# Fitting an antibody to the charged helices of Legionella TrbI

How does an antibody grip a surface that mixes acids and bases with a tyrosine and a few small side chains? Polar groups give up water when they meet a partner, so each needs a suitable replacement at the right distance. That is the problem posed by this mostly helical site on TrbI, the F pilus extension/retraction protein from Legionella.

Target sequence: MNKVLSTVLSIGVPLLILQGFNFWLMKPKNIGTVDIVAITSEFVRNEAKNNHSKQEKETAIKSFSYRLEASLNELSRSQSLIILPKEAVIKGGTDYTQTVISMIQKEAES

Starting antibody Fv: VH: EVQLVQSGAEVKKPGESLKISCKGSGYDFTKSIMHWVRQAPGQRLEWMGSIDAEDGETAYNQKFKDRFVFSLDTSVSTAYLQISSLKAEDTAVYYCARKDSDYRLYWGQGTTVTVSS VL: DIQMTQSPSSVSASVGDRVTITCSASQGIDFRLNWYQQKPGKAPKLLIYHASLLQSGVPSRFSGSGSGTDFTLTISSLQPEDFATYYCQYNSPYDKTFGGGTKLEIK

HC and LC mark the antibody's heavy and light chains, and residues without either label belong to the target. Numbering is sequential along each chain. All structures and outcomes here come from computation, with no laboratory measurement behind them. Each mutant is compared with the working design, the best one so far.

## HC D100->H

Should HC D100->H, in CDR-H3, go into the affinity-maturation round?

Prediction: No, it seems to undermine binding. The aspartate only grazes A108 and E109, and with histidine the model cannot place the antibody reliably. Such slight contact does not explain the loss, though the aspartate may help shape its loop.

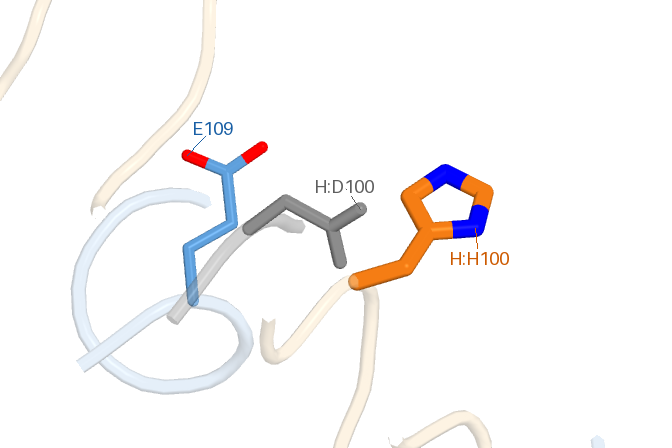
HC D100->H near E109, with the old side chain in gray, the new one in orange and the target's residues in blue. Only one of the repeated predictions is pictured each time, with dashes for its possible hydrogen bonds; the text counts only contacts that most of the models share.

## LC Y94->E

Would LC Y94->E, in CDR-L3, count as an affinity-maturing change?

Prediction: No, it erodes affinity. The tyrosine hydrogen-bonds to E74 and R77, whereas glutamate keeps no consistent contact. An acid might seem a good partner for R77, but it is shorter than tyrosine and would also face the negative E74.

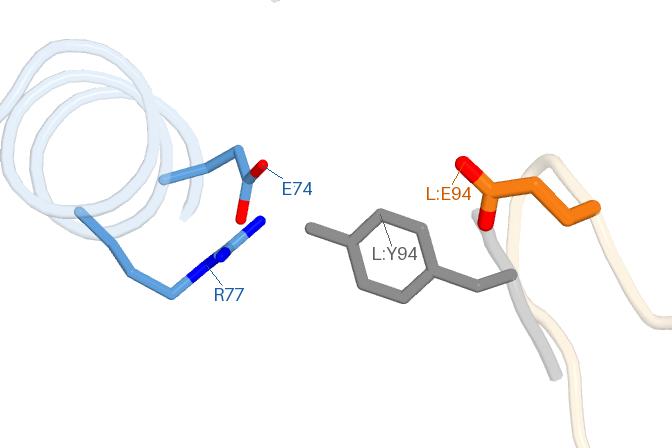
LC Y94->E with E74 and R77.

## LC Y94->F

True or false: the LC Y94->F mutant would outperform the working design in binding the target.

Prediction: False, it would underperform. Phenylalanine keeps the ring but lacks the hydroxyl, and it too finds no lasting contact. Together, the mutants at this position suggest a need for both reach and a neutral polar tip beside E74 and R77.

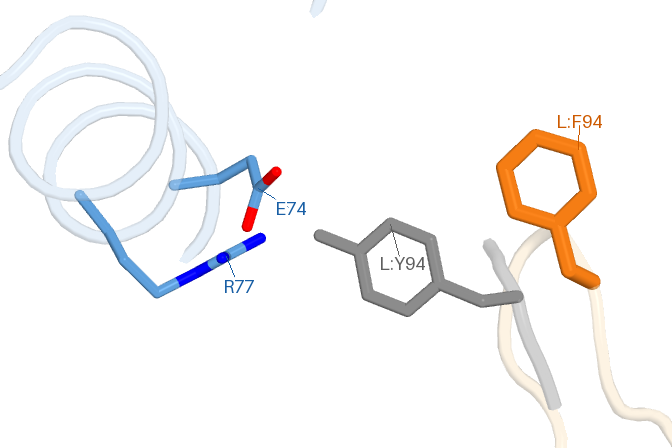
LC Y94->F with E74 and R77.

## HC D52->E

How does HC D52->E, in CDR-H2, compare with the working design?

Prediction: It probably binds less well. Both acids form a salt bridge with K106, so the contacts do not account for the difference. The longer, more flexible glutamate may pay more to hold the same pairing.

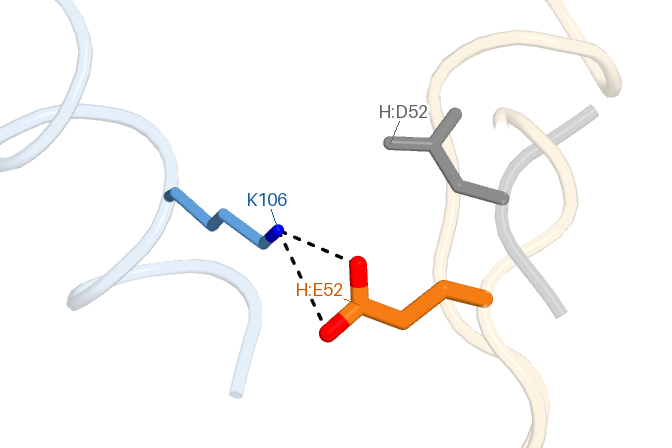
HC D52->E with K106.

## HC K99->Y

Is the HC K99->Y mutant, altered in CDR-H3, worse at binding than the working design?

Prediction: Yes, much worse. The lysine lies against A108 and E109, and tyrosine leaves the complex without a dependable arrangement. A slender, positive side chain plausibly suits this acidic end of the target better than a rigid ring.

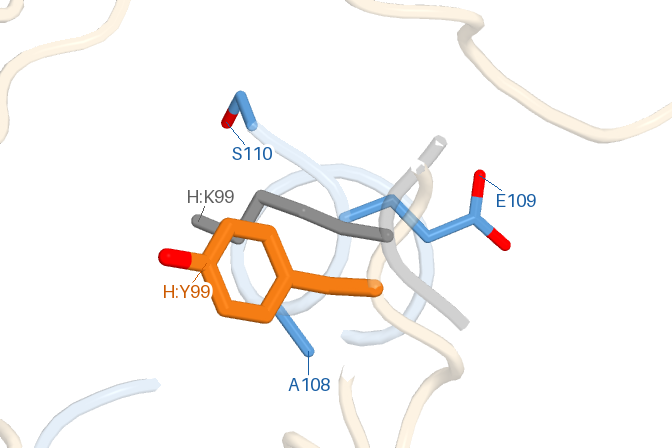
HC K99->Y with A108, E109 and S110.

## LC F31->H

Would the LC F31->H mutant, altered in CDR-L1, bind more weakly or more strongly than the working design?

Prediction: More strongly, most likely. Histidine still rests against Y66, as phenylalanine does, and adds a hydrogen bond to E69. A ring with polar nitrogens appears to serve both the aromatic and the acidic neighbor. Next door, LC D30 gains a hydrogen bond to N73, although it also comes up against the like charge of E69. This mutant becomes the working design.

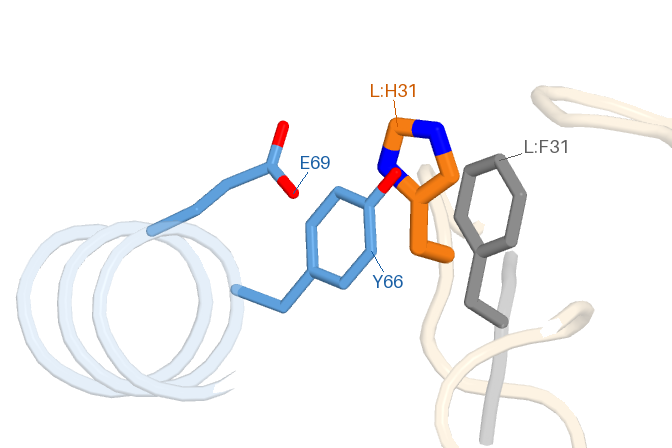
LC F31->H with Y66 and E69.

## HC K99->A

Should HC K99->A go into the affinity-maturation round?

Prediction: No, it seems to undermine binding severely. In the current working design, the lysine hydrogen-bonds to the backbone of A108 and S110 while lying along A108 and E109. Alanine yields no trustworthy placement. Since small and bulky replacements both fare badly, crowding alone is an unlikely explanation, and the lysine's reach and charged tip probably matter.

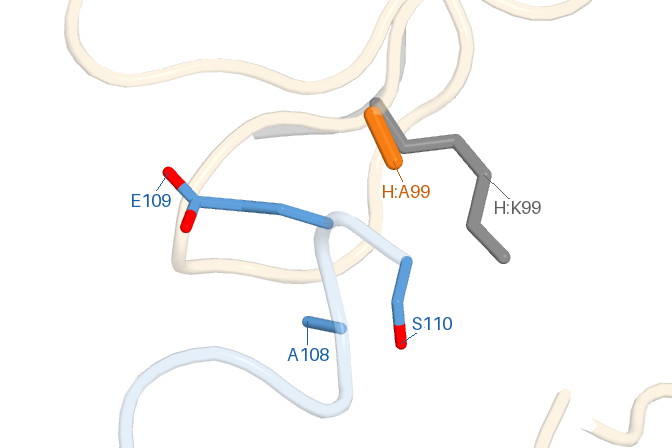
HC K99->A laid onto the earlier design's pose, with A108, E109 and S110.

## LC H31->G

Would LC H31->G count as an affinity-maturing change?

Prediction: No, it erodes affinity sharply. Glycine offers a backbone hydrogen bond to Y66 but gives up the ring packing and the bond to E69. HC K99 also loses its bond to the S110 backbone. LC D30 moves away from E69, yet any relief from repulsion seems too small to make up for the missing ring.

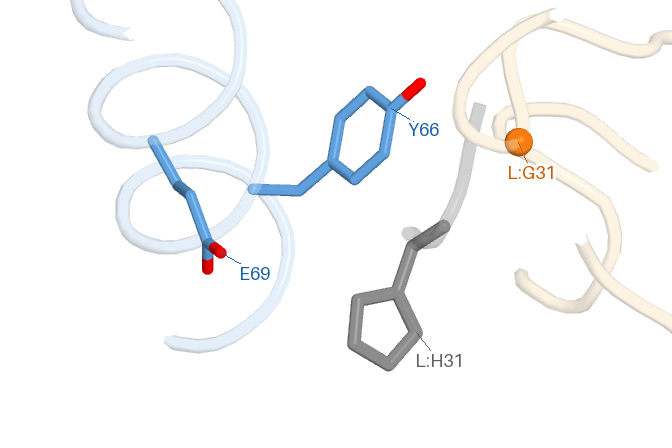
LC H31->G with Y66 and E69.

## HC S101->Y

True or false: the HC S101->Y mutant, altered in CDR-H3, would outperform the working design in binding.

Prediction: False, it would underperform. Serine hydrogen-bonds to R67 through its backbone. Tyrosine also bonds to R67 and adds packing against R67 and Q105, but LC D30 loses its contacts with E69 and N73. The added bulk may shift the antibody, so that a local gain costs fit elsewhere.

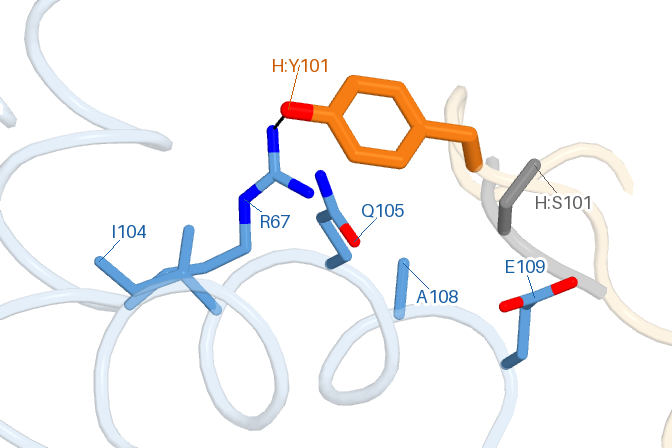
HC S101->Y with R67, I104, Q105, A108 and E109.

## HC Y103->L

How does HC Y103->L, in CDR-H3, compare with the working design?

Prediction: It probably binds far less well. The tyrosine hydrogen-bonds to R67 and E107 and sits against R67 and A108. With leucine, the binding geometry becomes uncertain. Leucine has neither a flat ring nor a polar tip, which suggests that hydrophobic bulk is not enough here.

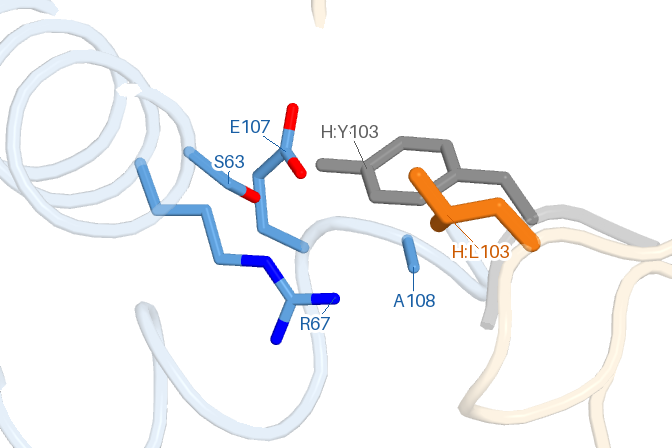
HC Y103->L laid onto the earlier design's pose, with S63, R67, E107 and A108.

## LC L53->N

Is the LC L53->N mutant, altered in CDR-L2, worse at binding than the working design?

Prediction: Yes, much worse. Leucine nestles against K62, S63 and Y66, while asparagine only brushes T59 and K62. The Y66 ring and the carbon stem of K62 likely favor a nonpolar partner.

Elsewhere, LC R32 gains a salt bridge with E107, and LC H50 gains packing and a hydrogen bond with S63. Meanwhile HC I33 and HC H35 slip off S110, and HC H35 loses its bond to the E109 backbone.

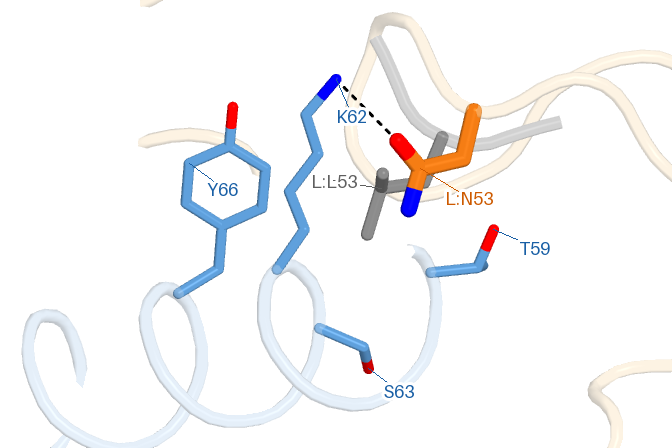
LC L53->N with T59, K62, S63 and Y66.

## HC Y103->K

Would the HC Y103->K mutant bind more weakly or more strongly than the working design?

Prediction: Much more weakly, most likely. Lysine could in principle pair with E107, but no convincing complex emerges. It lacks the ring that lies against R67 and A108, and would bring a positive charge close to that arginine.

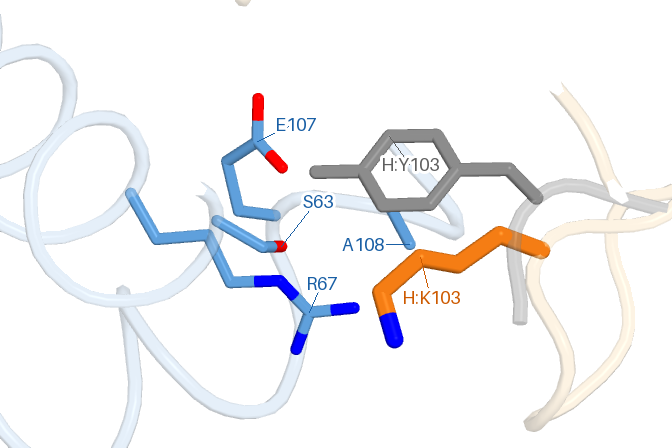
HC Y103->K laid onto the earlier design's pose, with S63, R67, E107 and A108.

## LC K96->H

Should LC K96->H, in CDR-L3, go into the affinity-maturation round?

Prediction: No, it seems to undermine binding badly. The lysine hydrogen-bonds to the backbone of S110, the last residue of the sequence shown. With histidine, the model settles on no reliable fit. Being shorter and mostly neutral, histidine is probably a poor substitute for a long, charged donor.

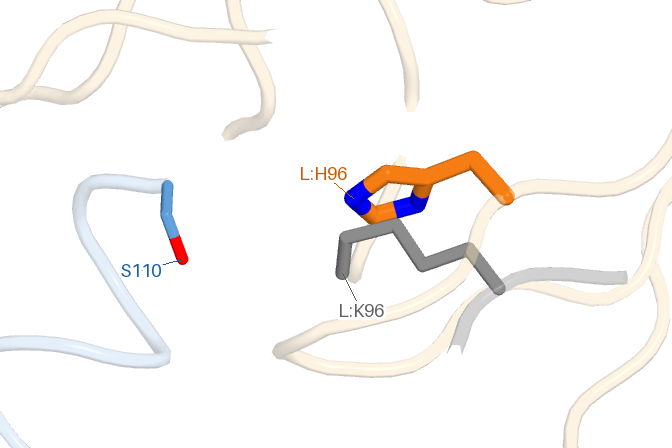
LC K96->H with S110.

## HC Y103->S

Would HC Y103->S count as an affinity-maturing change?

Prediction: No, it erodes affinity greatly. Serine keeps a hydroxyl but makes no stable contact with the target. HC I33 also leaves E109 and S110, and HC E54 loses its salt bridge with K106. With leucine, lysine and serine all falling well short, this position appears to need tyrosine's combination of ring and far-reaching hydroxyl.

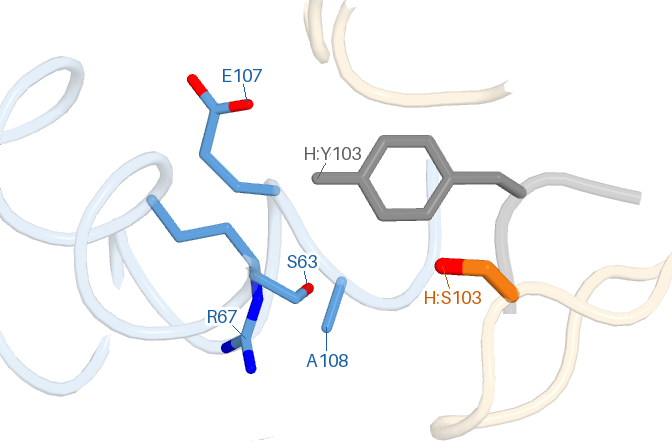
HC Y103->S with S63, R67, E107 and A108.

## LC S52->D

True or false: the LC S52->D mutant, altered in CDR-L2, would outperform the working design in binding.

Prediction: True, it would outperform it. Serine hardly reaches Y66, whereas aspartate presses against it and forms a hydrogen bond. A carboxylate is a natural acceptor for a tyrosine hydroxyl.

LC R32 gains a salt bridge with E107 and LC H50 engages S63, while HC I33 and HC H35 lose contacts at the target's end. The same shifts accompany LC L53->N, with the opposite outcome, so the direct contact with Y66 is the likelier explanation. This mutant becomes the working design.

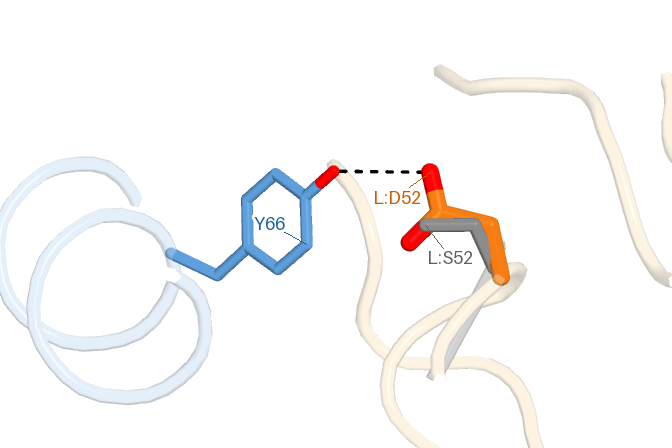
LC S52->D with Y66.

## LC P93->R

How does LC P93->R, in CDR-L3, compare with the working design?

Prediction: It probably binds far less well. Proline fits against K106, E107 and S110. Arginine keeps only the K106 contact and sets positive charge beside positive charge. LC H31 also loses its bond to E69, and LC Y94 its packing on E74. Repulsion and a less rigid loop may both contribute.

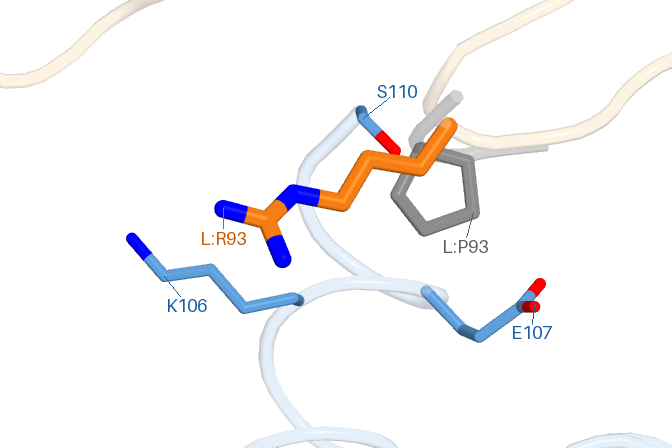
LC P93->R with K106, E107 and S110.

## The resulting design

The best design overall carries LC F31->H and LC S52->D. It is predicted to bind far better than the starting antibody, with a confidently modelled interface.

Final sequence: VH: EVQLVQSGAEVKKPGESLKISCKGSGYDFTKSIMHWVRQAPGQRLEWMGSIDAEDGETAYNQKFKDRFVFSLDTSVSTAYLQISSLKAEDTAVYYCARKDSDYRLYWGQGTTVTVSS VL: DIQMTQSPSSVSASVGDRVTITCSASQGIDHRLNWYQQKPGKAPKLLIYHADLLQSGVPSRFSGSGSGTDFTLTISSLQPEDFATYYCQYNSPYDKTFGGGTKLEIK

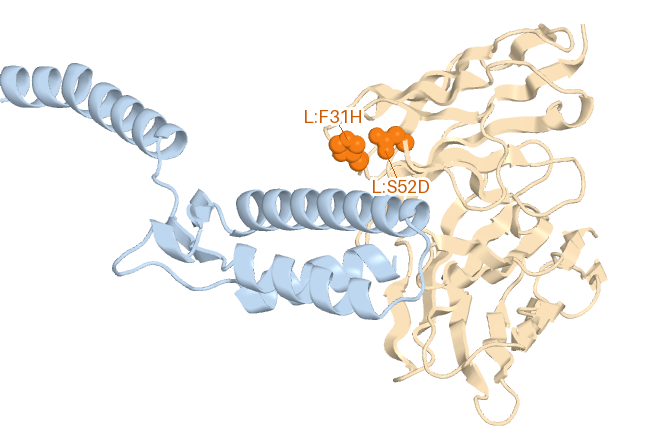
The whole final complex, with the target in pale blue, the antibody in pale orange and the side chains that differ from the start as orange spheres.

## What this target wants from a binder

The predictions favor surrounding Y66 with complementary side chains: a polar ring at LC 31 that also bonds to E69, an aspartate at LC 52 and a nonpolar leucine at LC 53. Both improvements arise here.

They also favor tyrosine at HC 103, bonding to R67, and at LC 94, which in the final model packs against E74 without its earlier hydrogen bonds. The target's end, A108 to S110, appears to prefer long, positive lysines at HC 99 and LC 96. Near K106, the models prefer a compact proline at LC 93 and the shorter acid at HC 52.

The changes to avoid, on these predictions, are removing the ring or nonpolar packing beside Y66, replacing those tyrosines or lysines, bringing positive charge against K106, and putting larger rings at HC 100 or HC 101.